Minibinder design notes: rhodanese-like domain protein from Ilyomonas limi

The target is a rhodanese-like domain-containing protein from Ilyomonas limi; the sequence used may be a single domain of it. The binder is a helical minibinder of 90 residues. Everything below, structures and outcomes alike, comes from computation, and no experiment has yet tested any of it.

Target sequence: MRPAITKQEVQLLQQTNASVKMVDIRAIEEYEKQHIPRVMNIPAEHLNDNLIVFDREDIIVCICTHGKERSQQAAELLYHQGFKNTFYLLGGTAGWLNQETPLAKASTDISLLHLEAAMNNREN

Starting binder sequence: MRRERLREVAERLERALRGEDPEAVEILLEGLEEAMEDYFEEEGGEDAREEAKDELRKLARLAMELEDARLAQRALSVLSRIYGEVEREA

Predicted starting complex, target first:
Amino acid sequence: MRPAITKQEVQLLQQTNASVKMVDIRAIEEYEKQHIPRVMNIPAEHLNDNLIVFDREDIIVCICTHGKERSQQAAELLYHQGFKNTFYLLGGTAGWLNQETPLAKASTDISLLHLEAAMNNREN
Amino acid sequence: MRRERLREVAERLERALRGEDPEAVEILLEGLEEAMEDYFEEEGGEDAREEAKDELRKLARLAMELEDARLAQRALSVLSRIYGEVEREA
Repeated sequence: MRPAITKQEVQLLQQTNASVKMVDIRAIEEYEKQHIPRVMNIPAEHLNDNLIVFDREDIIVCICTHGKERSQQAAELLYHQGFKNTFYLLGGTAGWLNQETPLAKASTDISLLHLEAAMNNREN
Repeated sequence: MRRERLREVAERLERALRGEDPEAVEILLEGLEEAMEDYFEEEGGEDAREEAKDELRKLARLAMELEDARLAQRALSVLSRIYGEVEREA
């Protein structure tokens, strides 16, 4: 299961030498209505046929509207295609644009932190 | 001659992508596909394939910077198809 990444984490990575590729995997009609500026659009059903735009070293952030199942599945597809630094954007387009502040609430962030803590505590 | 034609079409396509000239992009994508087919009919081999793949990747990345999402998707689809053909002609 590929992990989520937050807007803050993406922005921190963009301040480094890391190659960050953000990809909106929604249908073009949804993308045209509203999208994160300067983010490319490759609908999920065409993603596997359009891998030419990615390098193995890229940090790839898959984006849908709310950062749920569609973007998770896209991140898993890319991971299995050899792109090991693939994530999905927590809160999606709506969260990034601050249109769903309750969705960006601590409950989702807490779930992510809880998972990481649980994984670390199993180091016996 | 065909290497020069391929290079000329690719350079013009790159300029059209950077200048966001949608009519030129559409015309040059068709020209690129034809030029790539002609190029490989005369220039088989690994070096030609790798050169073509590098050029196609560059063009695809430029296409995804376009503000016109429909043009970007059309360009990406064509470039990805040609790339797949180059991969299979080994």

In the starting model, the binder laid helices 3 and 4 across a surface made of two target helices and the loops beside them. One target helix supplied I28, E29, Y31 and E32, and the other ran from about H46 to V53. The loop M40 to P43 lay beside them, and F54 and D55 followed the second helix.

Binder helix 3 covered the far end of this surface. R57 and A60 rested on target I52, M64 sat against target M40, and R61 formed a salt bridge with target D55 while lying near the like-charged target K21. Binder helix 4 did the rest. A69 sat on target I28 and Y31, and R70 paired with the acidic target residues E29 and E32. Q73 hydrogen-bonded to the backbone of target N41, and L76 filled a greasy patch formed with I42, N50 and V53. S80 hydrogen-bonded to target N50 and to the backbone of D49, and Y83 covered target I52.

Each design below was built on the template, meaning the best design so far, and was compared with it.

The first design carried one change, E89A, near the end of helix 4. The calculation saw essentially no difference, and the template was kept. E89 had no steady contact with the target, and neither did A89. Swapping a charged side chain for a small one probably matters little where the target is out of reach.

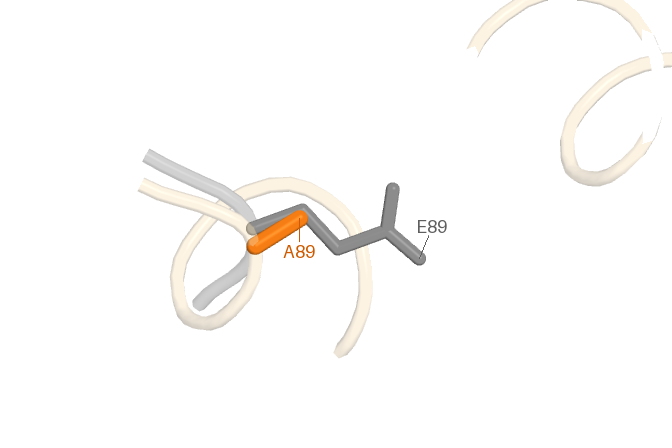
Close-up of E89A, with the old side chain in gray and the new one in orange; no target residue, which would be blue, is close enough to be drawn. In every panel, a dashed line is a polar contact in that particular model; the discussion ignores those that don't recur across predictions.

The next design changed A69G, early in helix 4. It was predicted to bind worse, so the template stayed as it was. A69 had rested its methyl group on target I28 and Y31, whereas G69 had only a faint touch on either. The nearby hydrogen bond from Q73 to the backbone of target N41 also disappeared. Glycine has no side chain, which likely explains the lost packing.

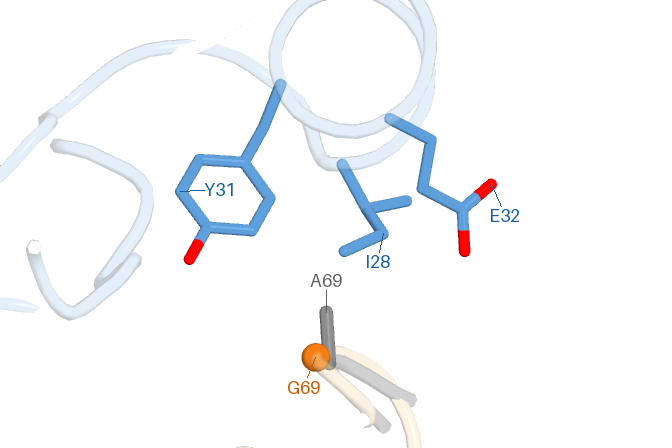
Close-up of A69G with target residues I28, Y31 and E32.

R70W came next, also on helix 4. The calculation strongly disfavored it, and the template was retained. R70 had packed on target I28 and E32 and made salt bridges with E29 and E32. With W70 the model gave no dependable placement, so no new contacts can be read. Tryptophan is uncharged and cannot answer the two glutamates, a likely part of the problem.

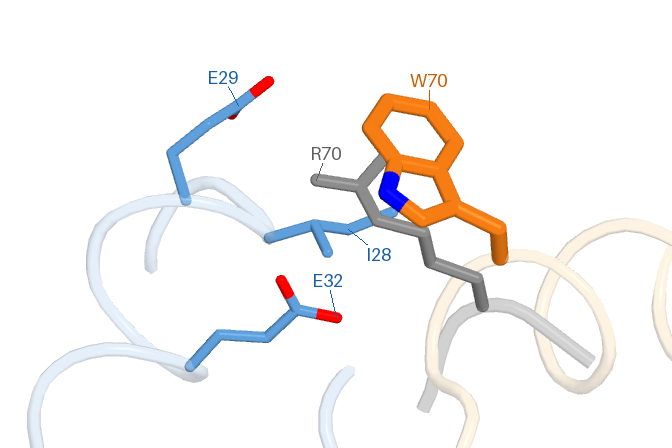
Close-up of R70W with target residues I28, E29 and E32.

Another design combined R61A, R70L, L76F and L79F. Its predicted effect was strongly negative, and none of the changes was kept. In the template, R61 paired with target D55, R70 paired with E29 and E32, L76 packed on I42, N50 and V53, and L79 only grazed I52. The variant had no reliable pose. Two positive charges facing acidic residues were removed together, which may have contributed, but the group does not show which change did the harm.

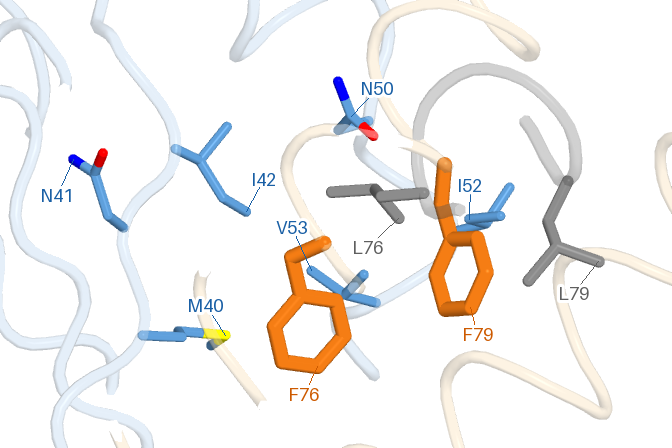
Close-up of L76F and L79F with target residues M40, N41, I42, N50, I52 and V53.

A69F returned to the early part of helix 4. This change was predicted to bind far worse, and the template was unchanged. The small A69 had sat directly on target I28 and Y31. F69 left the model without a trustworthy pose, so its contacts are unknown. A large aromatic ring was probably too bulky for a spot that alanine had filled closely.

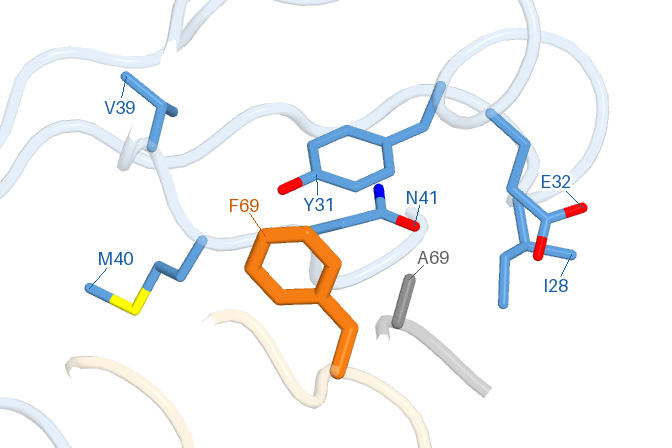
Close-up of A69F, the variant laid onto the earlier design's pose, with target residues I28, Y31, E32, V39, M40 and N41.

A further design joined M64H, Q73D, L79A and Y83F. The calculation disfavored the set heavily, so the template stood. M64 had packed on target M40, Q73 had hydrogen-bonded to the backbone of N41, Y83 had covered I52, and L79 had made only slight contact with I52. No confident arrangement emerged for the variant. Replacing greasy M64 with a more polar histidine may have weakened the contact with M40, but the changes were not separated.

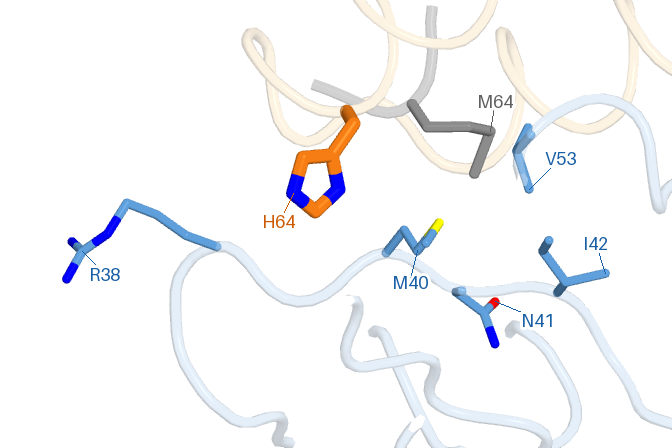
Close-up of M64H, the variant laid onto the earlier design's pose, with target residues R38, M40, N41, I42 and V53.

R61K was a single change on helix 3. It was favored by the calculation and became the new template. R61 had already held a salt bridge with target D55, and K61 kept it while also packing on target V53. The like-charged target K21 remained nearby. Elsewhere, L76 gained packing on I52. Lysine keeps the positive charge that D55 calls for, and its chain probably suited the neighboring V53 better.

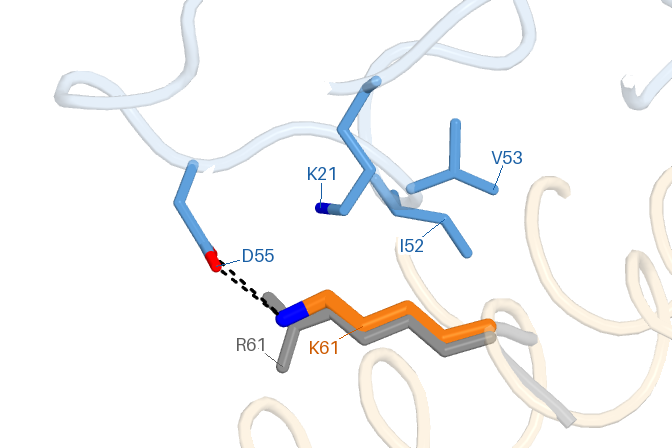
Close-up of R61K with target residues K21, I52, V53 and D55.

On that template, one design carried E30R, R57K and A69P. The predicted effect was close to nil, and the template was not replaced. Residue 30 had no steady target contact before or after. K57 kept its packing on target I52 and added a salt bridge with D55 and hydrogen bonds to the backbone of I52 and F54. P69 held I28 and Y31 and also reached E32, while L76 lost its packing on I52. The gains and the loss may have offset each other.

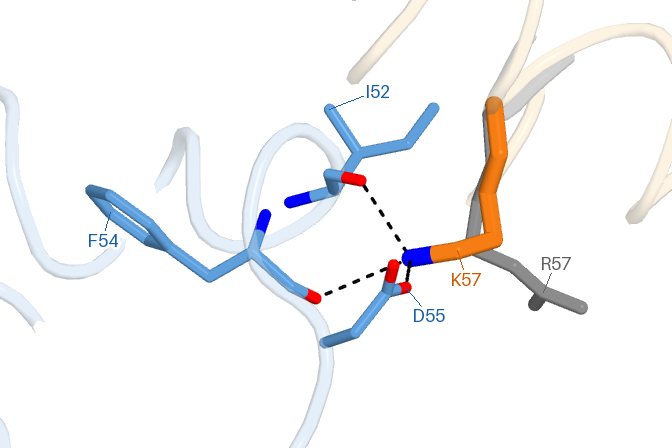
Close-up of R57K with target residues I52, F54 and D55.

L79Q, S80H and Y83F were then tried together, all on helix 4. This design was predicted to bind far worse, and it was dropped. S80 had hydrogen-bonded to target N50 and to the backbone of D49, Y83 had packed on I52, and L79 had barely reached I52. The model offered no dependable pose for the new side chains. Histidine is much larger than serine and may not have fitted beside N50, though the blame cannot be assigned within the group.

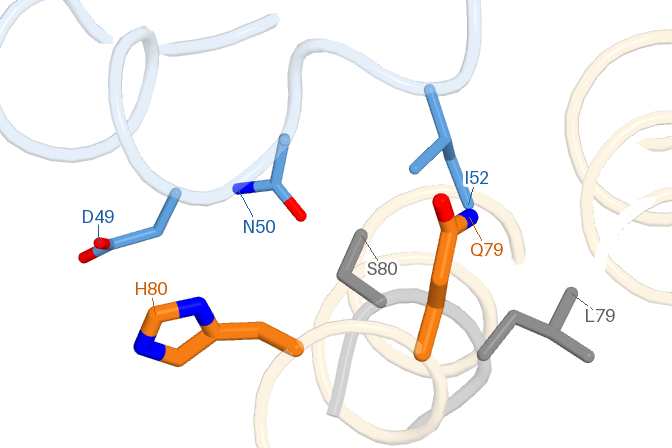
Close-up of S80H and L79Q, the variant laid onto the earlier design's pose, with target residues D49, N50 and I52.

R57K was next made alone. The calculation again found no real difference, and R57 stayed in the template. K57 showed the same contacts as in the earlier group: packing on target I52, a salt bridge with D55, and hydrogen bonds to the backbone of I52 and F54. L76 again lost its packing on I52. Since both side chains are long and positively charged, near equivalence is a reasonable reading.

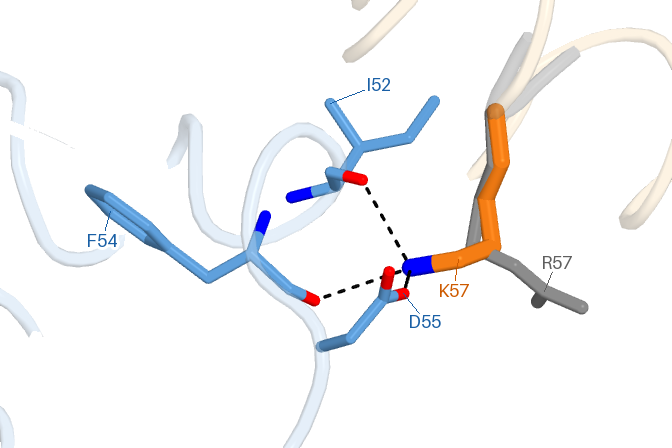
Close-up of R57K made alone, with target residues I52, F54 and D55.

Q73L was a single change in the middle of the helix 4 contact. The predicted effect was strongly negative, and Q73 remained. Q73 had packed on target I28 and P43 and hydrogen-bonded to the backbone of N41. L73 kept the packing but could not make that hydrogen bond, since its side chain is not polar. A69 also lost its contact with I28, and S80 lost both its packing on N50 and its hydrogen bond to the backbone of D49.

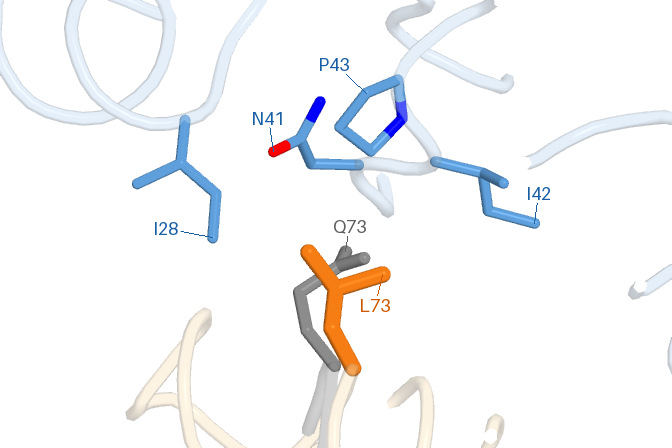
Close-up of Q73L with target residues I28, N41, I42 and P43.

The same Q73L then appeared with A69P and S77N. This combination was predicted to bind better, and all three changes entered the template. P69 packed on target I28, Y31 and E32. L73 moved its packing from I28 and P43 to P43 and H46. N77 hydrogen-bonded to target N50, where S77 had barely made contact. L76 lost its packing on I52, and S80 its hydrogen bond to the backbone of D49. The polar N77 may have helped make up for the bond lost at 73, but only the trio was tested.

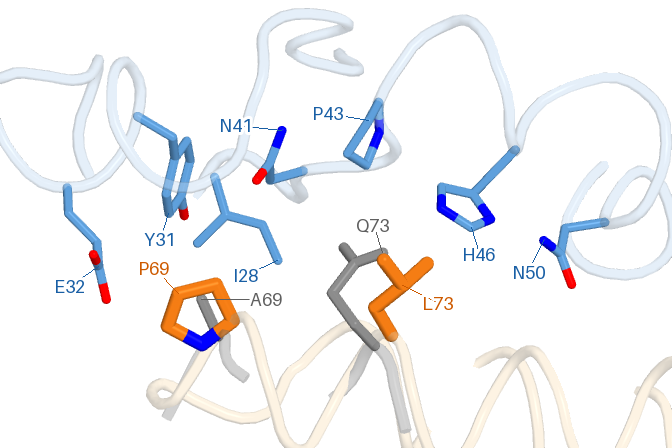
Close-up of Q73L and A69P with target residues I28, Y31, E32, N41, P43, H46 and N50.

From this template, a design combined L73F, N77Q and L79Y. The calculation disfavored it by a wide margin, and the template held. L73 had packed on target P43 and H46, N77 had hydrogen-bonded to N50, and L79 had only brushed I52. No reliable pose was found for the replacements. All three side chains became larger, so crowding is a plausible cause, but none was tested alone.

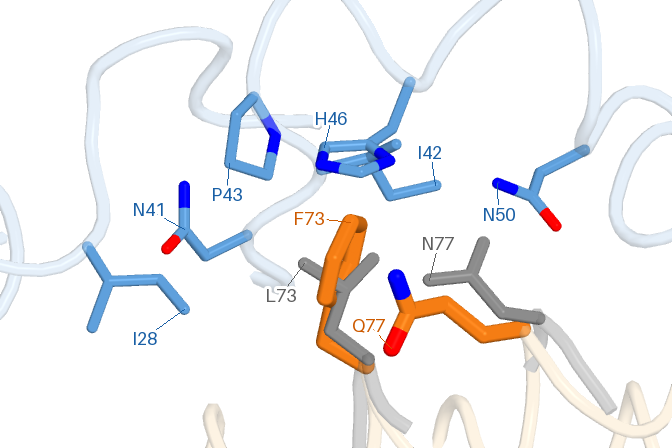
Close-up of L73F and N77Q, the variant laid onto the earlier design's pose, with target residues I28, N41, I42, P43, H46 and N50.

G45E, K61R, P69A and N77D were tried as a set. They were predicted to bind far worse together, and the template was kept. G45, in a loop, had no steady target contact. K61 had packed on V53 and paired with D55, P69 had covered I28, Y31 and E32, and N77 had bonded to N50. The model could not place the variant with confidence. K61R and P69A undid changes already in the template, which may account for part of the loss, but not clearly for its size.

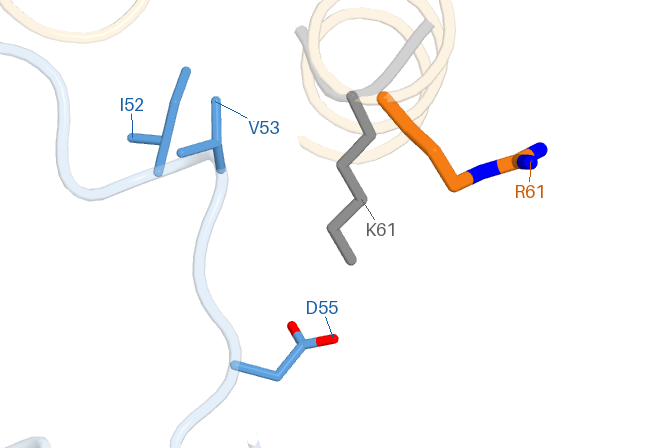
Close-up of K61R, the variant laid onto the earlier design's pose, with target residues I52, V53 and D55.

The next set was R57T, R70L, L73D and N77D. Its predicted effect was strongly negative, and nothing was carried forward. In the template, R57 packed on target I52, paired with D55 and hydrogen-bonded to the backbone of I52 and F54. R70 paired with E29 and E32, L73 packed on P43 and H46, and N77 bonded to N50. The variant's pose was not trustworthy. The set removed two positive charges facing acidic residues, a likely though unisolated cause.

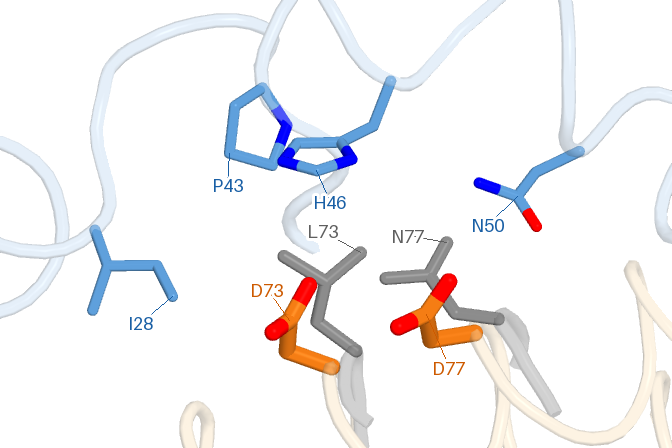
Close-up of L73D and N77D, the variant laid onto the earlier design's pose, with target residues I28, P43, H46 and N50.

M36V, A48P and N77Q followed. The calculation placed this design far below the template, which was unchanged. Neither residue 36 nor residue 48 had steady target contact before or after. N77 had hydrogen-bonded to target N50, but Q77 only skimmed H46 and N50, and the whole binder shifted on the target. Proline can disturb a helix, so A48P may have acted from a distance, but the group leaves this open.

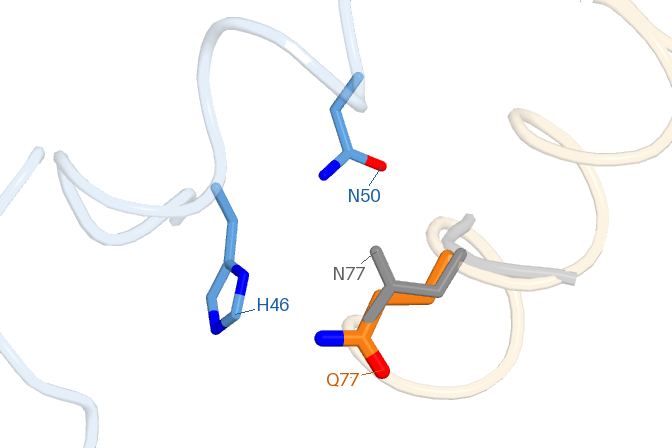
Close-up of N77Q with target residues H46 and N50.

Another group held L73Q, L76I, N77D and L79M. It was predicted to bind far worse, and the template remained. Q73 and D77 were left with only weak contacts where L73 had packed on target P43 and H46 and N77 had bonded to N50. I76 kept N50 and V53 but lost I42, and M79 still barely met I52. M64 gained packing on V53 and S80 regained its bond to the backbone of D49, while K61 lost V53. Weaker packing at 73 may have hurt, but the contacts do not fully explain so large a drop.

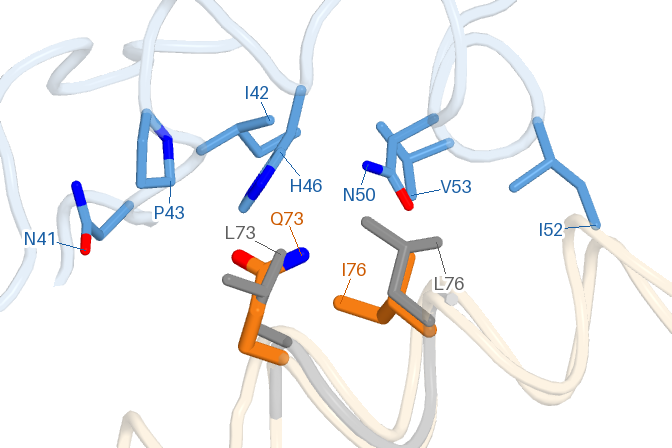
Close-up of L76I and L73Q with target residues N41, I42, P43, H46, N50, I52 and V53.

P69A, L73F and N77G were combined next. The calculation strongly disfavored them, and P69, L73 and N77 all stayed. These residues had packed on target I28, Y31 and E32, packed on P43 and H46, and hydrogen-bonded to N50, respectively. No confident pose was available for their replacements. Glycine has no side chain with which to replace the bond from N77, a probable but unisolated cost.

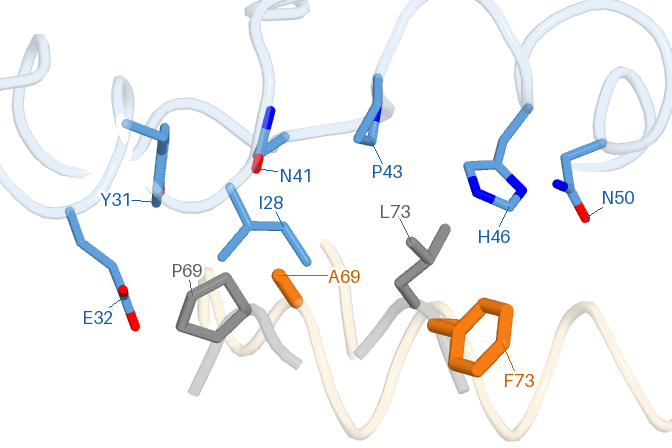
Close-up of L73F and P69A, the variant laid onto the earlier design's pose, with target residues I28, Y31, E32, N41, P43, H46 and N50.

D54R, K58R, G84R and R88A were made together on helices 3 and 4. The design was favored by the calculation, and all four changes joined the template. Residues 54, 58 and 88 had no steady target contact before or after. G84 had none either, but R84 hydrogen-bonded to the backbone of target D49. A long polar side chain gave this position a reach that glycine lacked, which may explain some of the gain, although G84R was not tested alone.

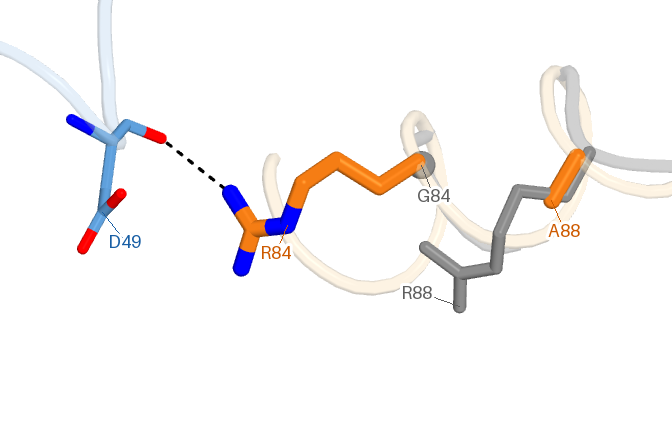
Close-up of G84R and R88A with target residue D49.

That design was the overall best, and it was predicted to bind far better than the starting one. It carried D54R, K58R, R61K, A69P, Q73L, S77N, G84R and R88A.

Final binder sequence: MRRERLREVAERLERALRGEDPEAVEILLEGLEEAMEDYFEEEGGEDAREEAKRELRRLAKLAMELEDPRLALRALNVLSRIYREVEAEA

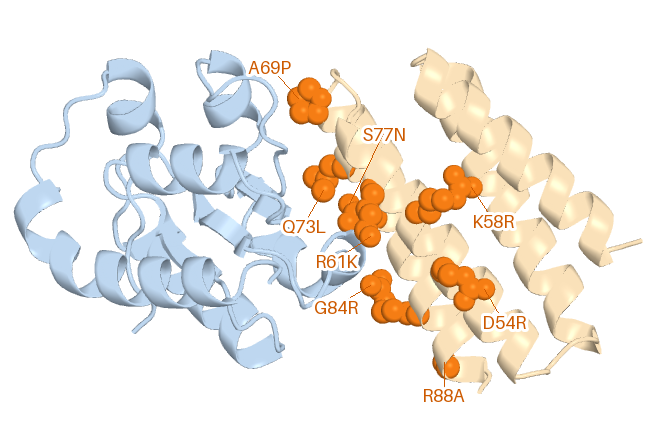
The whole final complex, with the target in pale blue, the binder in pale orange and the side chains that differ from the start shown as orange spheres.

Taken together, the predictions favor a binder that meets this target with two helices and matches each part of its surface. Positive charge is wanted opposite the acidic residues. At 70, arginine faced target E29 and E32, and tryptophan alone was strongly disfavored. At 61, lysine was preferred to arginine beside D55 and V53. At 57, arginine and lysine looked interchangeable.

Position 69 wants something compact against target I28 and Y31. Glycine gave too little and phenylalanine was strongly disfavored, while proline belonged to the favored trio but was never tested alone. Position 73 depends on its surroundings: leucine alone was strongly disfavored, yet it was accepted alongside P69 and N77. Asparagine at 77 is the model's choice for reaching target N50, with the caution that glutamine, aspartate and glycine failed only within groups.

Greasy side chains at 64 and 76, serine at 80 and tyrosine at 83 are sensible to keep, though their replacements were never isolated. An arginine at 84 is worth retaining for its bond to the backbone of target D49, with the same reservation. The predictions advise against giving up the charge at 70, placing a large ring at 69, or changing several contact residues at once.